# A minibinder for a DUF5678 domain-containing protein

The target, a DUF5678 domain-containing protein from the TACK group: MGKGFYLKNLDVEAYRAIKAIAARRGVPVYKVINEALALYVNLYDSLAAETEEEANNRVYESLMGDPRYKGKWVAIAKGKLIAVTESWDEAVKALRRFLLREKASHGIVSRVSEEVEEVEILGSSLEML

The starting binder, 63 residues long: MTEVEREFLAYLREARESGARATITFTENGYVLLEIRSDDGRADFYAFEAPPDHYYLFRALAQ

Predicted structure:
């Protein structure tokens, strides 16, 4: 059994429809509400439109943690890694060409930091990734 | 002001307010590229489709 809580600004028409469904099925209202919440959670990613920037950020986060790319430059667009290079200039050239050719609206170039396993130096700068 | 121009200005304003470096490139195919550099070694590139006769406006908005 879940804990009680209070919701403001609930859609009255939607709630009334939920109550009607519960009555028709012979179940408590909370059961229908829980089913609706579960449905939304299960379908959330397939219902939400992902922007190019959101897709690229997801790839960026995954690459920053990948040891295969440490110390290299990556170019990201259209939700995928499009180049791995040894220099900023090469990565930018690859990204610019790709953005214009594929009519992409967003792209990322970044260095993947060479993270040494945690160097904690008291009173000094920290390396975070 | 078009939607594209409004969006360009919004990104540019945010970059200036955050202290990020912004670079604007005009291409021959009617695209304006906005490069925003962060201090952490990352740069974001935004591509805006703009008619060539609107390049003067984009330059003015970048002031």
């Amino acid at each position: 059994m879940g804990k009680g809580f209070y919701l403001k600004n609930l859609d009255v028409e939607a709630y009334r429809a939920i109550k009607a469904i519960a009555a028709r099925r012979g179940v408590p209202v909370y059961k229908v509400i829980n089913e609706a919440l579960a449905l939304y959670v299960n379908l959330y990613d397939s219902l939400a439109a992902e922007t190019e920037e959101e897709a690229n950020n997801r790839v960026y986060e995954s690459l920053m943690g990948d040891p295969r790319y440490k110390g290299k430059w990556v170019a990201i667009a259209k939700g995928k890694l499009i180049a791995v290079t040894e220099s900023w200039d090469e990565a930018v050239k690859a990204l610019r060409r790709f953005l214009l050719r594929e009519k992409a609206s967003h792209g990322i170039v970044s260095r993947v930091s060479e993270e040494v396993e945690e160097v904690e130096i008291l009173g000094s700068s920290l390396e975070m990734l | 002001m078009t939607e594209v121009e409004r969006e360009f200005l919004a990104y540019l304003r945010e970059a200036r307010e955050s202290g990020a470096r912004a670079t604007i490139t005009f291409t021959e195919n009617g695209y304006v590229l906005l490069e925003i550099r962060s201090d952490d070694g990352r740069a974001d590139f935004y591509a805006f489709e703009a008619p060539p006769d609107h390049y003067y406006l984009f330059r003015a908005l970048a002031q």

## The site

The binder's strand 3 pairs with a target strand, making backbone hydrogen bonds from Ser105 to Arg111. On one side, binder side chains meet a helical surface formed by the target's Trp88, Val92, Leu95, Arg96 and Leu100. On the other, they reach the target's Glu53, Asn57, Tyr60, His106 and Ile108. All structures and effects on binding described here are computed predictions, not measurements. Every change is made in the binder, on the best design so far.

## Strand 3 and its neighbors

The first variant combines T25Y, R37M, R42L and D44L. Thr25 grazes target Arg96, and Arg37 lies against target Trp88. Arg42 hydrogen-bonds to target Asn57, while Asp44 bonds to target His106 near the like-charged Glu53. Predicted binding is much weaker, and no reliable complex forms. Losing both polar bonds may contribute, but the changes cannot be separated.

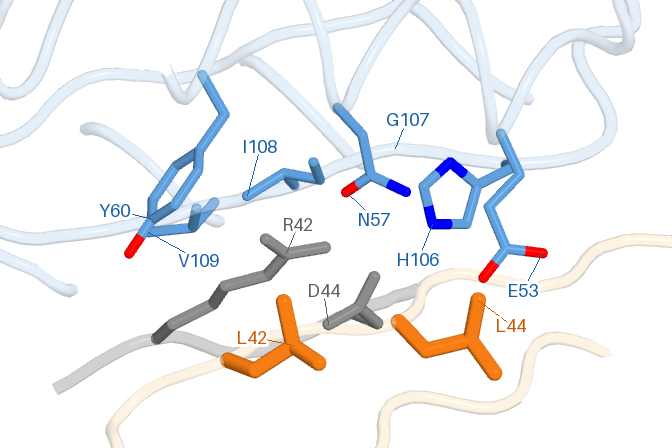
R42L and D44L near target Glu53, Asn57, Tyr60 and His106, with old side chains gray, new ones orange and target residues blue. Throughout, dashed lines are the polar contacts of just the one model drawn; the text goes by what most predictions agree on, which may be fewer bonds.

Next come T25D, R37Y, R42V and F45Q. The first three revisit the same positions, while Phe45 nestles among target Val92, Leu95 and Val109. The result is far weaker predicted binding, with the binder's placement uncertain. Polar glutamine plausibly suits that hydrophobic patch poorly.

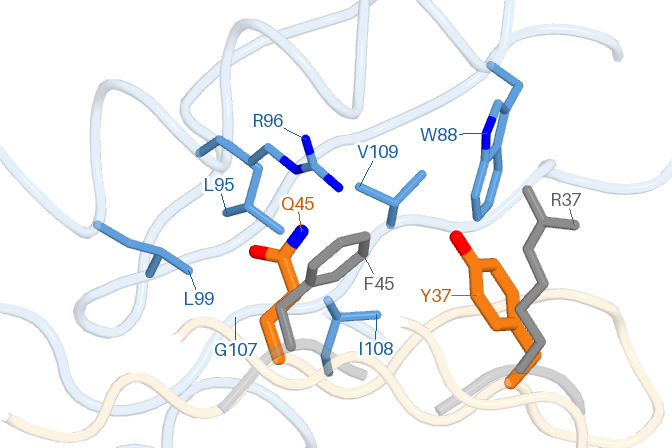
F45Q and R37Y with target Trp88, Leu95, Arg96 and Val109.

Y31L, A43L, F45H and A47H replace Phe45 along with residues touching target Leu100 (Tyr31), Trp88 (Ala43) and Ser105 (Ala47). Predicted binding weakens sharply, and no dependable arrangement emerges. Larger side chains in place of the alanines may crowd the strand pairing.

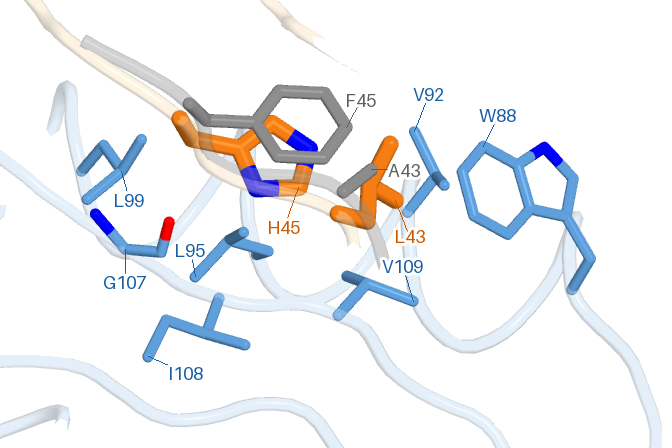
F45H and A43L with target Trp88, Val92, Leu95 and Val109.

## Helix 1 and the sheet contacts

E7R reverses the charge of a helix 1 residue that has no lasting contact with the target. Predicted binding becomes much stronger, and this is now the best design so far. Arg7 makes no stable contact either, and binder Glu35 loses its salt bridge to target Arg96, resting on Trp88 instead. The contacts do not explain the gain, though a longer-range charge effect is possible.

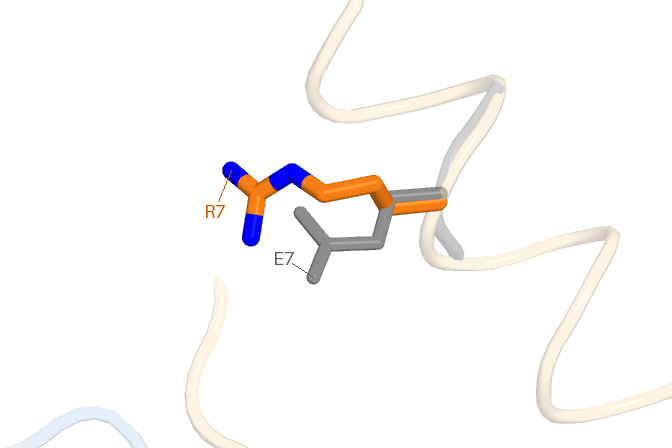
E7R, with no target residue close enough to be drawn.

R37L and D44Y replace the arginine against target Trp88 and the aspartate bonded to target His106. This pair makes predicted binding much weaker and leaves the docking unresolved. Tyrosine may be too bulky to reproduce the short aspartate's bond, although leucine could also be responsible.

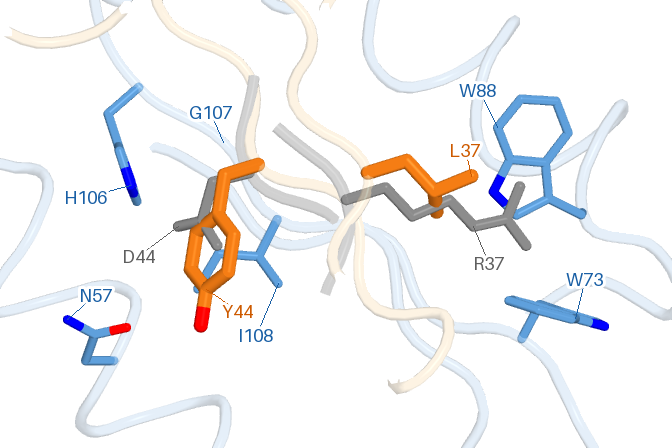
D44Y and R37L with target Asn57, Trp88 and His106.

E35R and F45M alter residues that both now touch target Trp88, with Phe45 still covering the hydrophobic patch. Far weaker predicted binding follows, without a trustworthy model of the complex. An arginine at 35 might be repelled by nearby target Arg96.

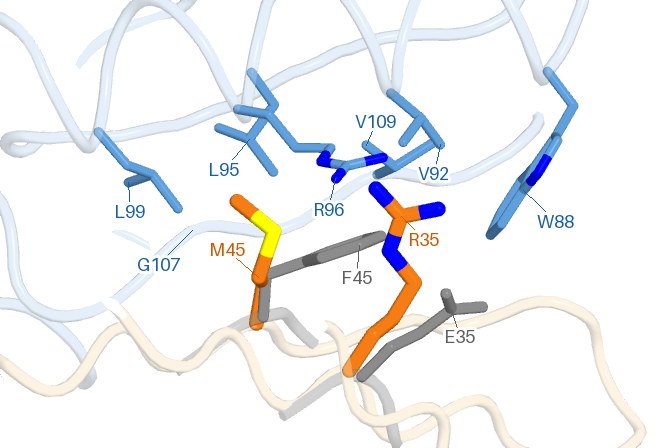
F45M and E35R with target Trp88, Val92, Leu95 and Arg96.

Another variant carries Y11W, R37E, R42Q and Y46L. Tyr11 brushes target Glu53, Tyr46 hydrogen-bonds to it, and the arginines contact target Trp88 and Asn57. Binding is predicted to be much weaker, with no settled orientation. Leucine cannot bond to Glu53, and the added negative charge may also count against it.

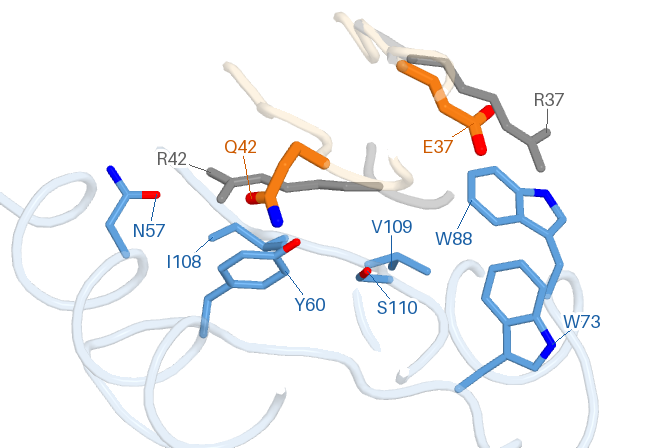
R42Q and R37E with target Asn57, Tyr60, Trp88 and Ile108.

## Around target Leu100, Arg96 and Glu53

A47L enlarges the alanine paired with target Ser105, and Y55D changes a helix 2 residue with no persistent target contact. Predicted binding is weaker. Leu47 keeps the backbone bond and reaches target Leu99, Leu100, Lys103 and Ala104, while binder Tyr31 also meets Lys103. Asp55 stays out of contact. The extra packing does not account for the loss, which could come from either change.

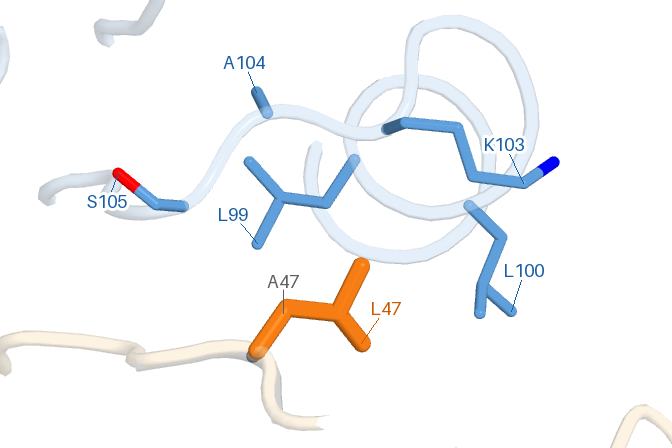
A47L with target Leu99, Leu100, Lys103, Ala104 and Ser105.

Y31E swaps the ring resting on target Leu100 for an acid. On its own, it makes predicted binding far weaker. Glu31 still touches Leu100, but binder Ala47 loses its packing against target Ser105. A charged group is probably a poor cover for leucine compared with an aromatic ring.

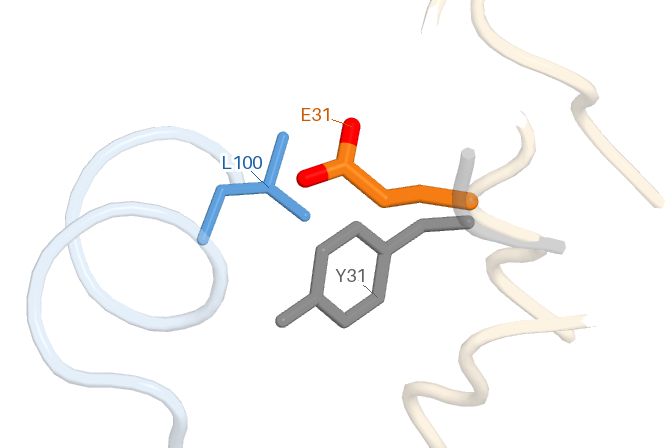
Y31E beside target Leu100.

Y31F, R37S, D40K and F45L arrive together. Tyr31 contacts target Leu100, Arg37 contacts Trp88, Asp40 skims Tyr60, and Phe45 fills the hydrophobic patch. Predicted binding is again much weaker. Phe31 retains Leu100, but Ser37 hardly reaches Trp88 and Lys40 has no regular partner. Leu45 touches Leu95 and Leu99, giving up Trp88, Val92 and Val109. Uncovering Trp88 from both positions may be the cost.

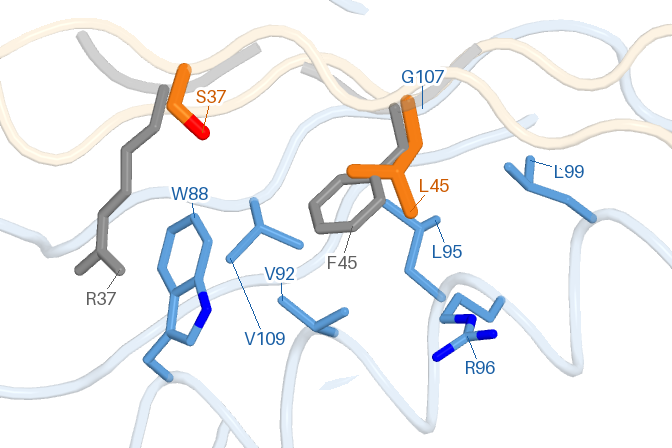
F45L and R37S with target Trp88, Val92, Leu95 and Leu99.

L33K replaces the leucine lying against target Arg96. With this change alone, predicted binding is far weaker and the complex cannot be placed reliably. Lysine likely brings positive charge too near Arg96 while giving up hydrophobic packing.

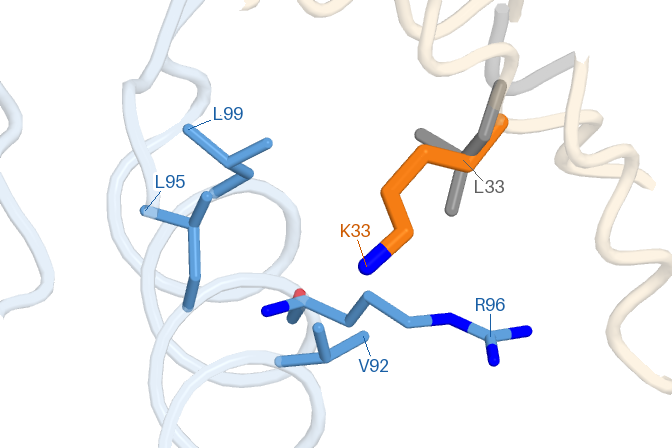
L33K with target Val92, Leu95, Arg96 and Leu99.

Y11F removes only the hydroxyl from the tyrosine that lightly contacts target Glu53. Predicted binding turns out weaker. Phe11 has no consistent target contact, suggesting that the hydroxyl offers the glutamate a useful polar partner.

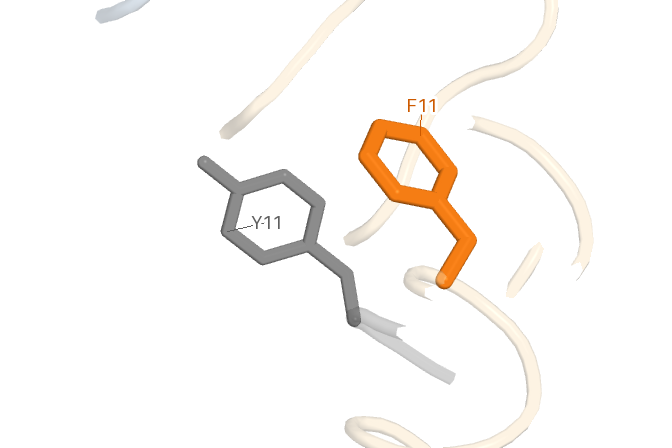
Y11F, with no target residue near enough to appear.

## Along the paired strands

Y11H, L33Y, G41M and Y46T change the tyrosines by target Glu53, the leucine on target Arg96, and a glycine whose backbone bonds to target Ser110 and Arg111. The prediction is for much weaker binding, with no well-defined complex. Shorter side chains may fail to reach Glu53, and methionine may crowd the glycine's position.

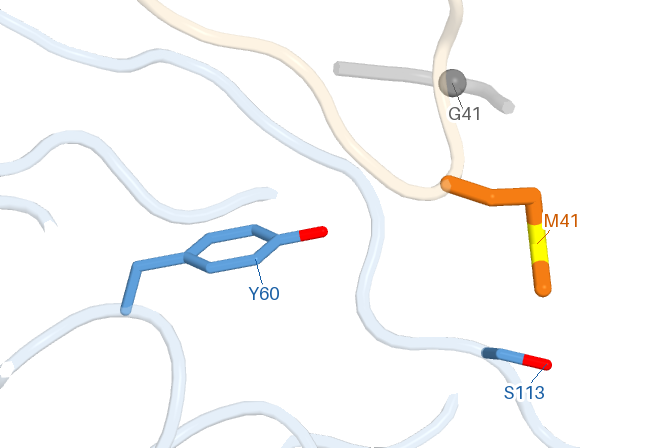
G41M with target Tyr60 and Ser113.

A43D and Y46S alter the alanine that touches target Trp88 and pairs with Val109, and the tyrosine contacting target Glu53 and His106. Predicted binding is far weaker, and the model finds no convincing fit. Aspartate would put a charge in nonpolar surroundings, while serine is probably too short to replace tyrosine's contacts.

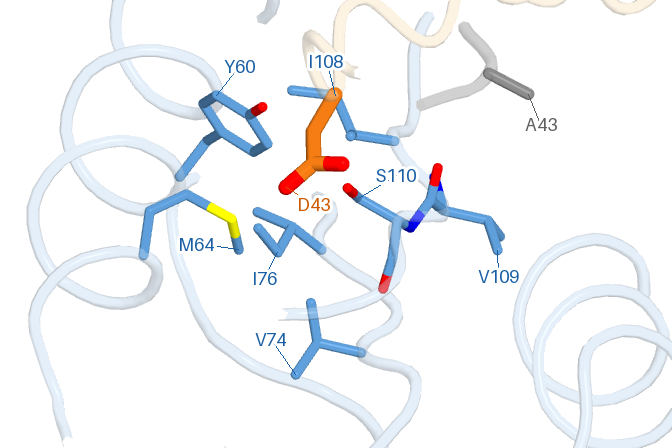
A43D with target Tyr60, Ile108, Val109 and Ser110.

## The rim and the Trp88 face

E3M in helix 1 and S38Y in strand 2 change residues that have no sustained contact with the target. Predicted binding is stronger, so both join E7R in the best design so far. Met3 now lies against target Asn42, while Tyr38 finds no steady partner. The new contact or the removal of another negative charge could help, but neither change is tested alone.

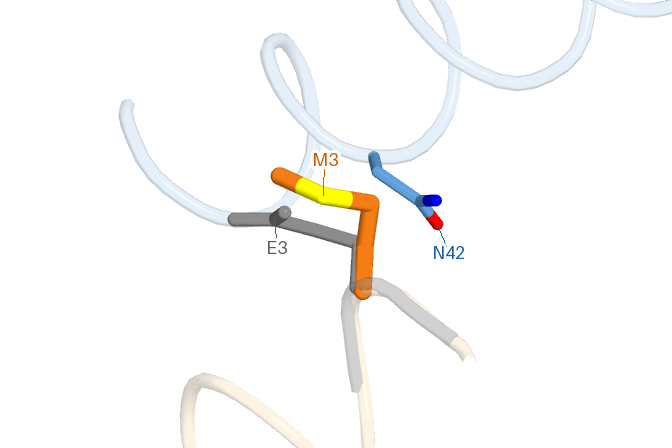
E3M beside target Asn42.

R37Y, this time by itself, replaces the arginine against target Trp88. Predicted binding is essentially unchanged, and the change is not kept. Tyr37 also rests on Trp88, and binder Phe45 gains contact with target Arg96 and Leu99. Meanwhile binder Glu35 leaves Trp88, and binder Gly41 and Arg42 lose their contacts with target Ser110. Covering the tryptophan seems to matter more here than carrying a charge.

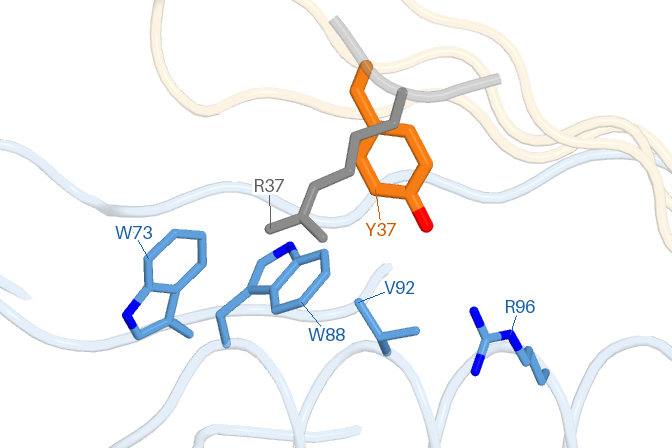
R37Y with target Trp73, Trp88, Val92 and Arg96.

E35R and A47R replace the glutamate on target Trp88 and the alanine by target Ser105. Together they give much weaker predicted binding. Arg35 keeps the Trp88 contact, and Arg47 holds the backbone bond while touching target Lys103 and Ser105. Repulsion from target Arg96 and Lys103 is a plausible cause.

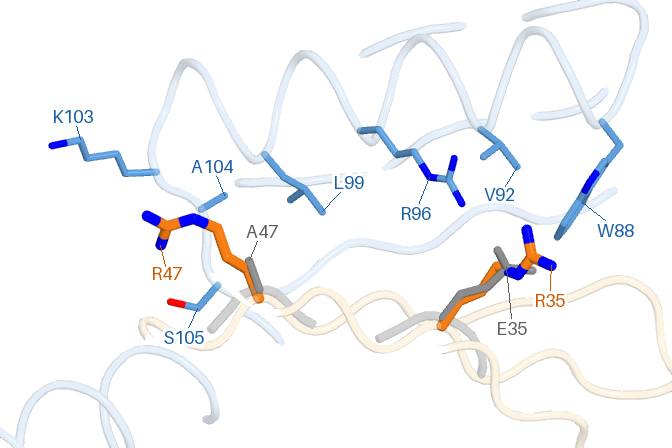
A47R and E35R with target Trp88, Arg96, Lys103 and Ser105.

## Both faces of strand 3

The next variant combines T25E, A43G, F45L and Y46R. Thr25 sits at the fringe of target Arg96, Ala43 touches Trp88, Phe45 occupies the hydrophobic patch, and Tyr46 bonds to target Glu53. Predicted binding is stronger, and all four changes enter the best design so far.

Glu25 forms a salt bridge with target Arg96, and Arg46 forms another with target Glu53 while lying against His106. Gly43 leaves Trp88 but keeps its backbone bond, and Leu45 contacts target Leu95, Arg96 and Leu99. Binder Asp44 no longer sits close to Glu53, and binder Arg42 loses target Ser110. Better charge pairing is the likeliest explanation, though no change is isolated. F45L also appeared in a variant with much weaker predicted binding, so its value may depend on its neighbors.

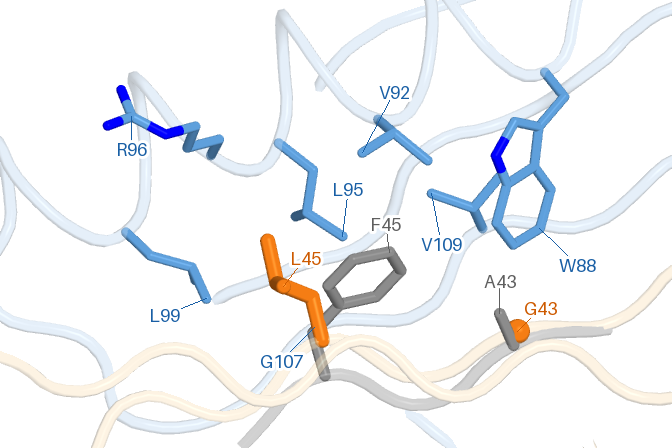
F45L and A43G with target Trp88, Leu95, Arg96, Leu99 and Val109.

G41I, D44V, L45V and A47H all fall on strand 3. Gly41 bonds to target Ser110 and Arg111, Asp44 bonds to His106, Leu45 lies by Leu95, and Ala47 pairs with Ser105. Predicted binding is far weaker. His47 reaches target Leu99 and Leu100 and bonds to the Ala104 backbone, but the binder shifts. The bonds to Ser110 and His106 disappear, Val45 loses Arg96, and binder Arg42 releases target Asn57 and Ile108. The added bulk at both ends may push the strand out of place.

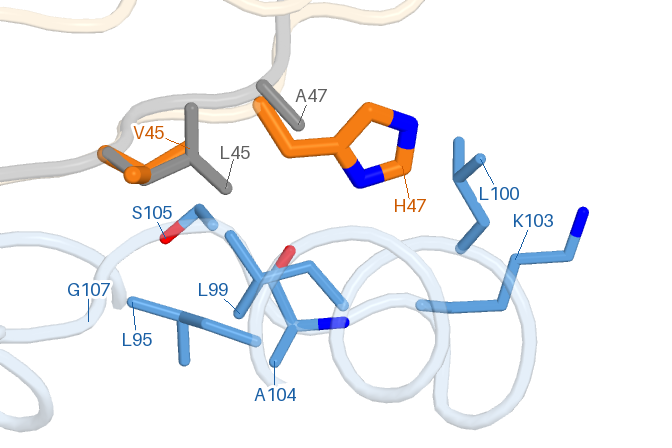
L45V and A47H with target Leu95, Leu99, Leu100, Ala104 and Ser105.

## The resulting complex

The best design overall carries E3M, E7R, T25E, S38Y, A43G, F45L and Y46R. Its predicted binding is much stronger than the starting binder's, and its interface is modelled with confidence.

Its sequence: MTMVERRFLAYLREARESGARATIEFTENGYVLLEIRYDDGRGDLRAFEAPPDHYYLFRALAQ

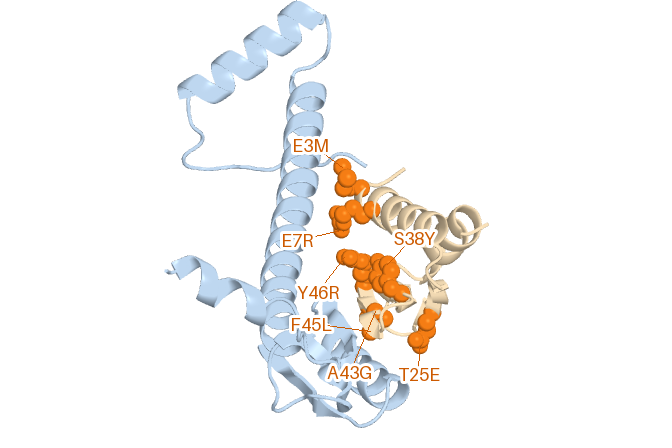
The whole final complex, with the target pale blue, the binder pale orange and the side chains that differ from the start shown as orange spheres.

## What this target wants

The predictions favor an intact backbone pairing between binder positions 41 to 47 and the target's Ser105 to Arg111. Small residues appear to suit 41, 43 and 47: every variant that enlarges one has weaker predicted binding, though always alongside other changes.

On the helical side, the predictions favor tyrosine at 31 against target Leu100, leucine at 33 against Arg96 and Leu100, and leucine or phenylalanine at 45 against Leu95. Arginine or tyrosine at 37 covers target Trp88, with binder Glu35 alongside it in the best design.

The favored polar contacts match the target's charges. Binder Glu25 faces target Arg96, while binder Arg46 and the hydroxyl of Tyr11 bond to target Glu53. Binder Arg42 bonds to target Asn57, and binder Asp44 to target His106. Arginine at 7 is strongly favored despite making no lasting contact.

The clearest things to avoid, by these predictions, are glutamate at 31, lysine at 33 and losing the hydroxyl at 11. Combined changes also argue against arginine at 35 or 47 and polar side chains at 45.